# Side-chain replacements in a nanobody directed at a MarR-type protein

The target is an HTH MarR-type domain-containing protein from an Acidobacteriota bacterium, and the sequence used may cover just one domain. The site is mainly helical, comprising a patch around R57 and K58 and a C-terminal stretch from A127 to G143.

Target sequence: MPDHERDLVSGVIQLANLLTRRLAPIFERAKVTPQQWSILAALEDSESSMTLAGLARKLMVSKQNMTGMIARLEQLGLAERNEDPKDLRSSRVQLTRRGRALVEKLRPLYEDWCGKLGHDVPEREIAALTRTVDRLISELEQG

Starting nanobody: QVQLVESGGGLVQPGRSLRLSCAASGYEVGFSYNAWYRQAPGKQRELVASITRFGSLEYADSVKGRFTISRDNGKNTVYLQMNSLKPEDTAVYYCNVGVDKYWGQGTQVTVSS

Numbering is sequential along each chain rather than by an antibody scheme. All structures and binding effects are model predictions, and experiments might show otherwise. Each variant is built on the best design so far, called the reference, and its replacements are discarded unless it becomes the new reference.

## The CDR loops across both patches

Should Y27H+R53K+K101R be made, recognition of the target is predicted to deteriorate. Binder R53 in CDR2 forms salt bridges with target D134 and E141 and a hydrogen bond with S138, a network lysine may not reproduce. The variant cannot be placed reliably, so this remains conjecture.

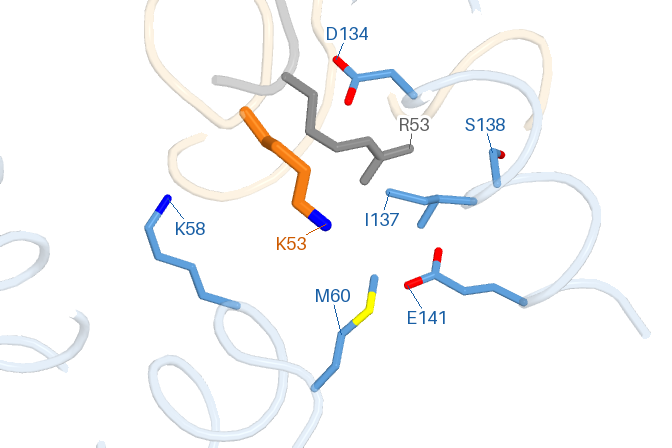
R53K near target D134, S138 and E141, with the old side chain gray, the new one orange and target residues blue. Throughout, dashed lines are the polar contacts of just the one model drawn; some don't hold up in repeat predictions, and the text doesn't count them.

Against the reference, F31L+T52F+G98N is computed to bind better and takes its place. Binder F52 lies against target T130 and R131, where threonine only grazed D134, and N98 in CDR3 hydrogen-bonds to target S138. In CDR1, L31 touches target R57 as well as K58. Added packing and hydrogen bonding plausibly share the credit.

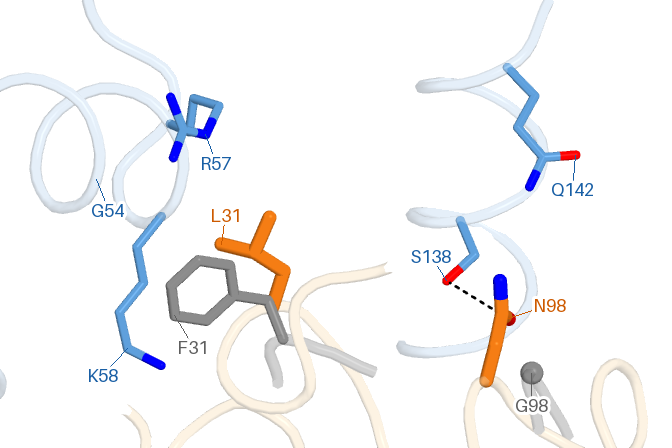
F31L and G98N with target R57, K58 and S138.

Once the S32E+V99K variant is considered, binding is expected to decrease sharply. No dependable pose emerges, but binder S32 lies near target D134 and V99 rests on R135, so both replacements may bring like charges together.

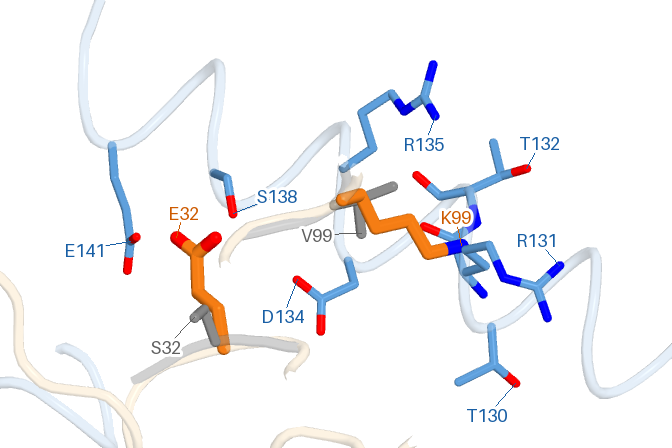
S32E and V99K, overlaid on the earlier design's pose, near target D134 and R135.

With L31M+F52Y, predicted recognition deteriorates. Both binder residues keep their partners, and methionine also reaches target E141. Binder N98 loses its hydrogen bond to target S138, but polar contacts appear elsewhere, leaving the decline without a clear explanation.

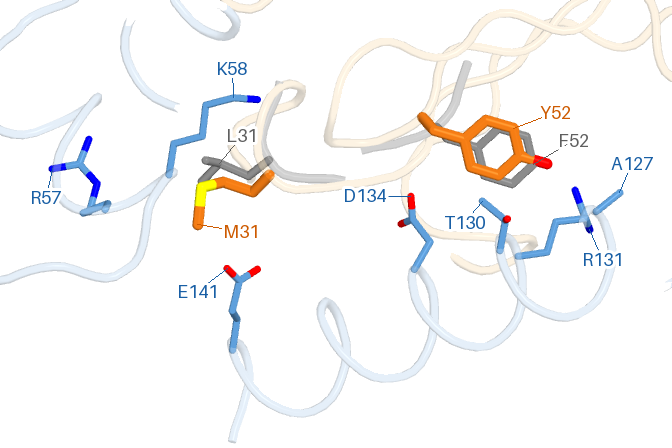
L31M and F52Y with target R57, K58, T130, R131 and E141.

E28W+L31V+Y33D is modelled as far worse than the reference. It removes the acid that pairs binder position 28 with target R57 and swaps the Y33 ring, which rests on target R131, for an acid near D134. Either could be costly, though no reliable pose is available to check.

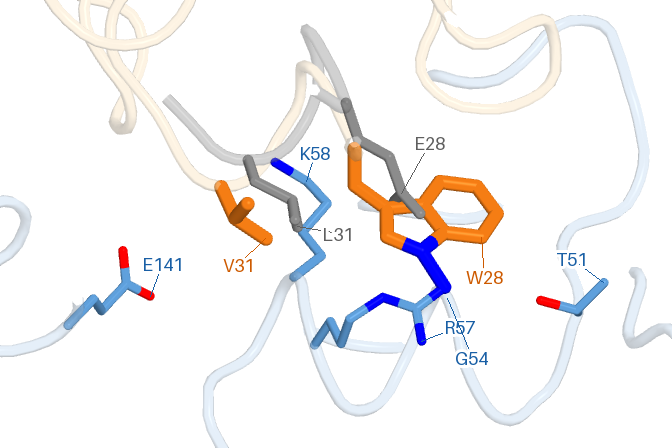
E28W and L31V near target R57 and K58.

For L31F+Y33Q, binding is expected to decrease. Binder F31 meets target R57 and K58 as leucine does, whereas Q33 gives up tyrosine's packing on target R131 and its backbone hydrogen bond to D134. This suggests that position 33 is the likelier cause.

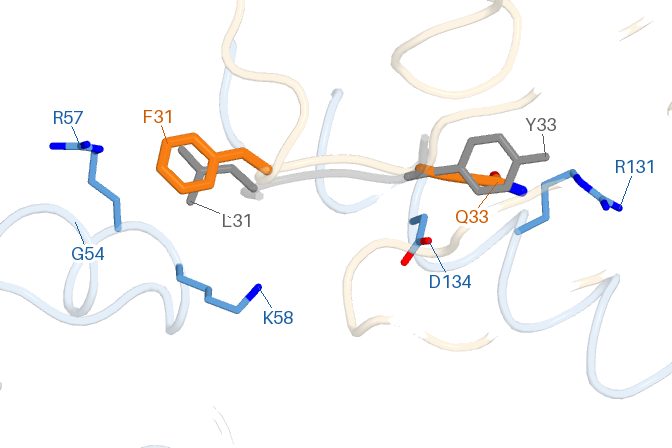
L31F and Y33Q with target R57, K58, R131 and D134.

## CDR2, CDR3 and the C-terminal helix

Should F52S+F54W+Y102E be made, predicted recognition continues about unaltered, and the reference stands. Binder S52 loses the contacts with target T130 and R131, but W54, replacing a scarcely engaged phenylalanine, covers target T130, V133, D134 and I137. One ring may compensate for the other, while binder E102 makes no lasting contact.

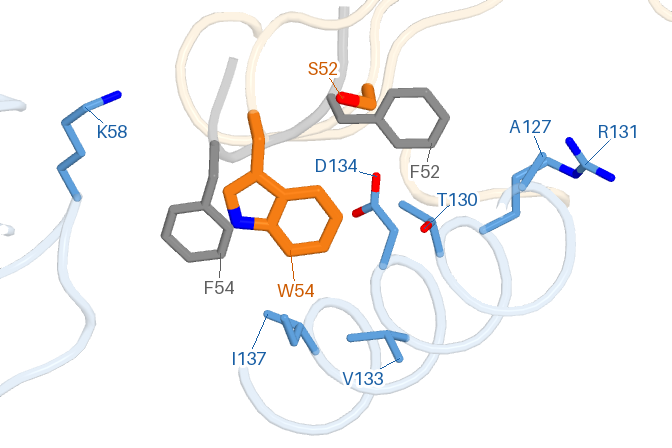
F52S and F54W with target T130, R131, V133, D134 and I137.

K101E+Y102A compares unfavorably with the reference in computed binding. In CDR3, K101 hydrogen-bonds to target Q142, which Y102 only brushes. Reversing the charge near the target's acidic helix end may be unfavorable, but the variant's placement is too uncertain to tell.

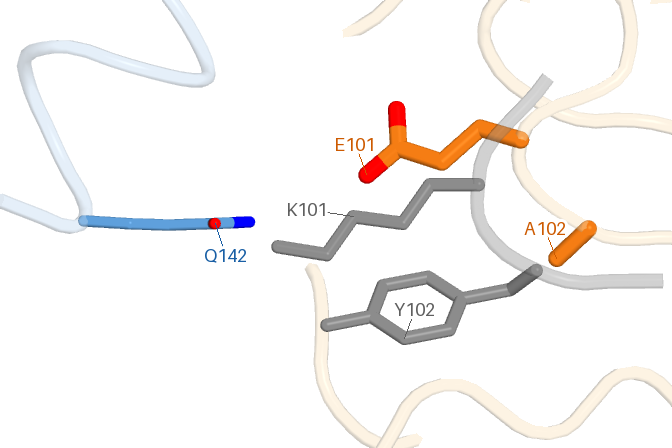
K101E and Y102A beside target Q142.

In the F52T+N98T variant, binding is expected to fall. Binder T52 no longer holds target T130 and R131, and Y33 also loses R131. Binder T98 touches target S138 without asparagine's hydrogen bond. Nothing appears to offset these losses.

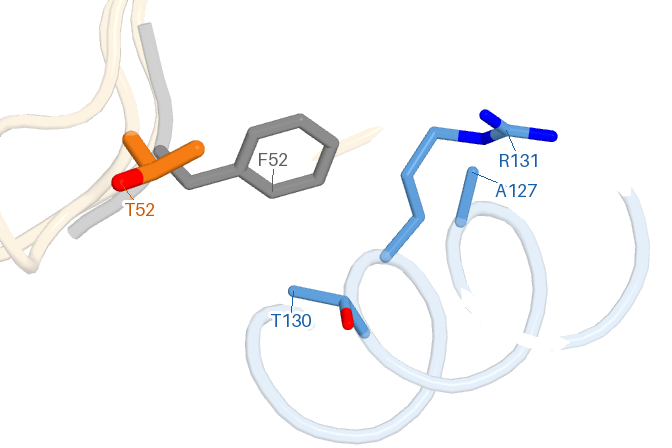
F52T near target A127, T130 and R131.

Should E28A+F52S+R53Y be made, recognition is predicted to deteriorate greatly. The binder gives up the side chains that pair with target R57, D134 and E141, along with the ring against T130 and R131. Without a trustworthy pose, their contributions cannot be separated.

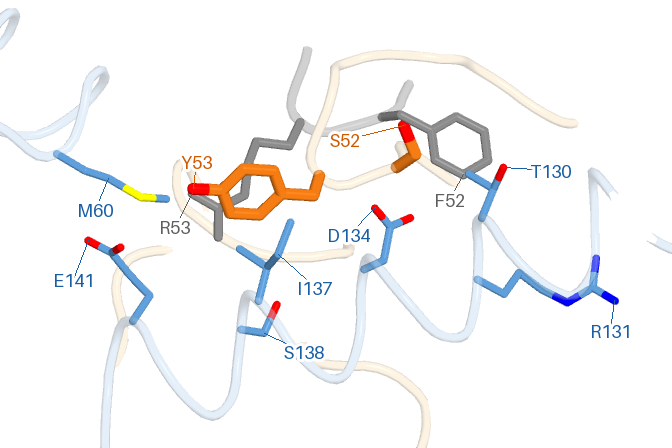
F52S and R53Y with target T130, R131, D134 and E141.

Relative to the reference, R53Q+Y102F is computed to bind worse. Binder Q53 retains contact with target D134 and I137 but lacks arginine's salt bridges and its hydrogen bond to S138. Binder F102 has no steady partner, and CDR1 loses contacts with target K58. These polar losses may go uncompensated.

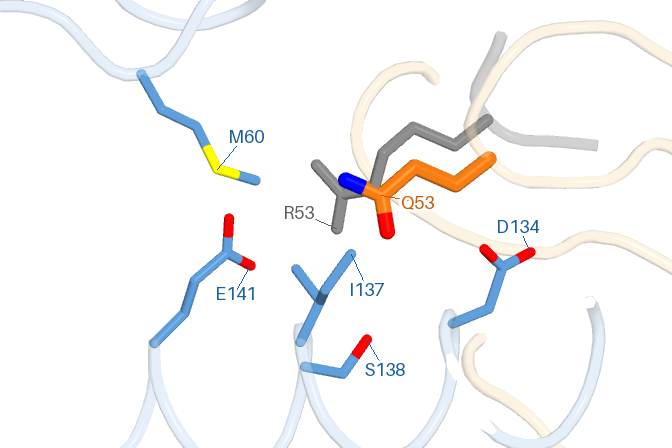
R53Q with target D134, I137, S138 and E141.

## CDR1 and CDR2 between the helix end and target K58

Once Y27W+R53L is considered, binding is expected to increase, and this variant becomes the reference. Binder W27 lies across target S138, Q142 and G143, where tyrosine had no stable contact. Binder L53 forfeits the salt bridges but fits against target D134 and I137.

The pose shifts, drawing CDR1 away from target K58 and letting the backbone of binder E28 and L31 hydrogen-bond to target Q142, with L31 also bonding to S138. Since glutamine makes much the same contacts as leucine at position 53, the new CDR1 arrangement may be what pays for the lost arginine.

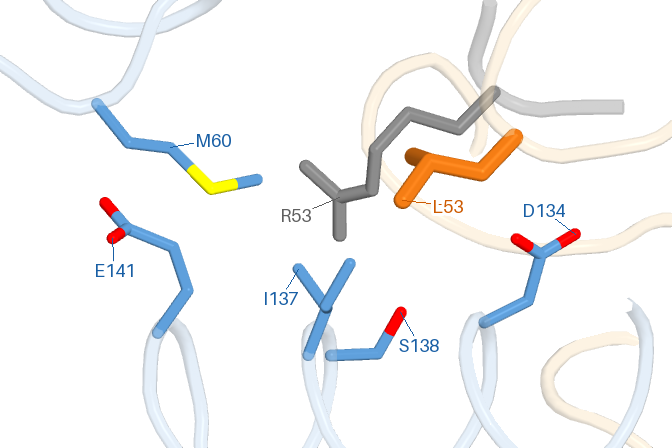
R53L with target D134, I137, S138 and E141.

With L53F+E58Q, recognition is predicted to deteriorate. Binder F53 trades target I137 for K58 and M60, and neutralizing binder E58 in CDR2 removes its salt bridge to target R131. Binder W27 also loses target G143. Renewed CDR1 contact with target K58 seems insufficient to compensate.

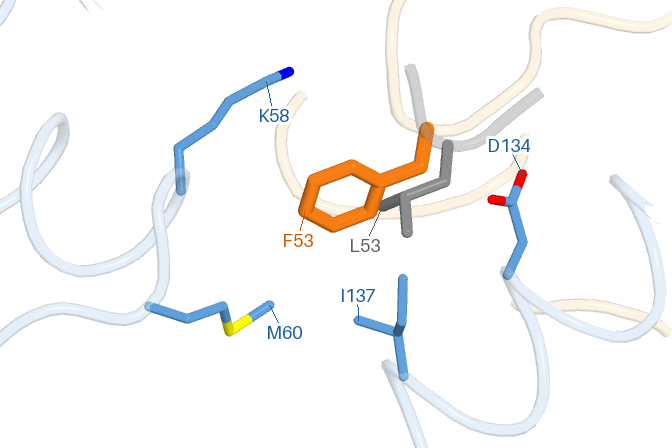
L53F with target K58, M60, D134 and I137.

G30F+L31F is modelled as better than the reference and succeeds it. Where glycine had no steady partner, binder F30 lies against target M50 and K58 and forms a backbone hydrogen bond to K58. Binder F31 adds target K58 to R57 while keeping its backbone bonds to S138 and Q142. The rings plausibly suit methionine and the long carbon chains of the basic residues.

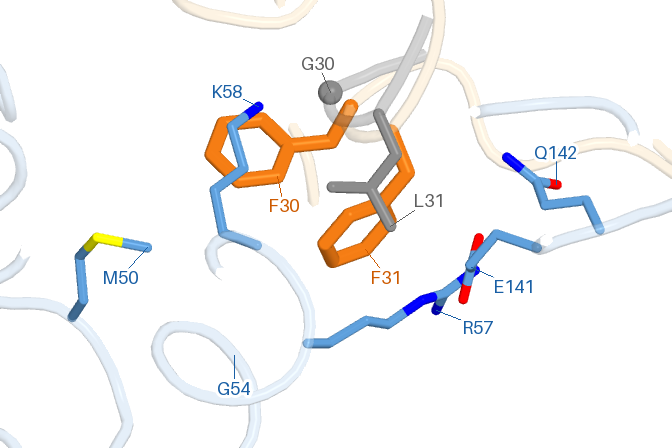
G30F and L31F with target M50, R57, K58 and Q142.

For F30Y+F31V+D100Y, expected binding drops far below the reference. Binder Y30 keeps phenylalanine's contacts, and Y100 merely skims target R131 and R135. The smaller V31, however, loses target R57 and the backbone bonds to S138 and Q142. The pose shifts and binder W27 leaves target S138 and G143, suggesting a loosened hold on the helix end.

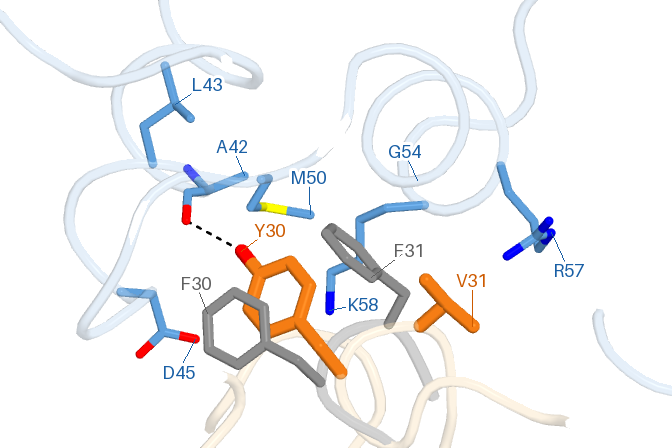
F30Y and F31V, with the old binder overlaid on the new pose, near target M50, R57 and K58.

Should F30I+Y33F+F52G be made, recognition is predicted to deteriorate greatly. Binder I30 hardly reaches target M50 and K58, F33 only grazes R131, and G52 abandons T130 and R131. Packing thins on both patches together, which probably accounts for the size of the decline.

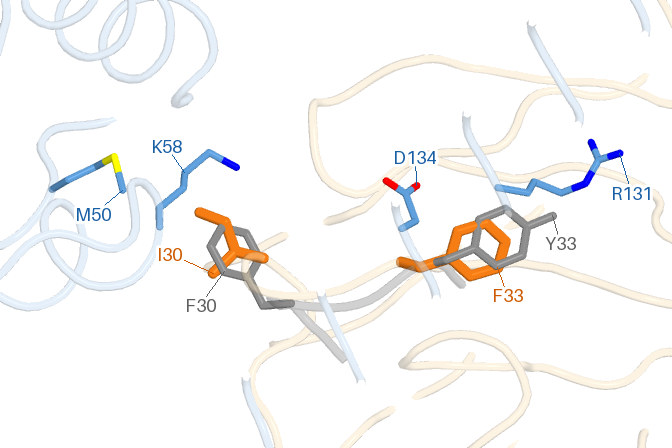
F30I and Y33F with target M50, K58, R131 and D134.

## The assembled interface

The best design carries Y27W+G30F+T52F+R53L+G98N, with F31 restored to its starting identity. It is predicted to bind far better than the starting nanobody, and its modelled interface is moderately confident.

Final sequence: QVQLVESGGGLVQPGRSLRLSCAASGWEVFFSYNAWYRQAPGKQRELVASIFLFGSLEYADSVKGRFTISRDNGKNTVYLQMNSLKPEDTAVYYCNVNVDKYWGQGTQVTVSS

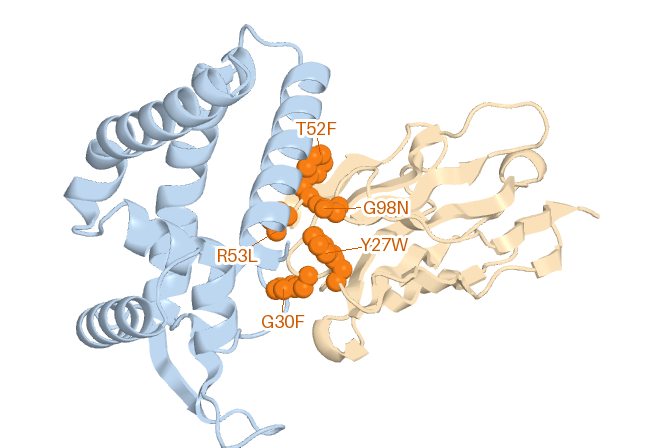
The whole final complex, with the target pale blue, the binder pale orange and side chains differing from the start as orange spheres.

The predictions favor aromatic binder side chains across both patches: W27 at the target's helix end, F30 and F31 against target M50, R57 and K58, and Y33 and F52 against target R131. At target D134 and I137, they favor binder L53 in the company of W27. Binder E28, E58 and K101 supply charges complementary to target R57, R131 and E139, respectively, while binder N98 hydrogen-bonds to target E139 and V99 rests on R135.

The predictions disfavor variants with valine at binder position 31, a non-tyrosine residue at 33, or a small residue at 52 without a compensating ring nearby. Like charges facing target D134 or R135 also appear best avoided. Because every variant combines replacements, these preferences for individual positions remain inferences.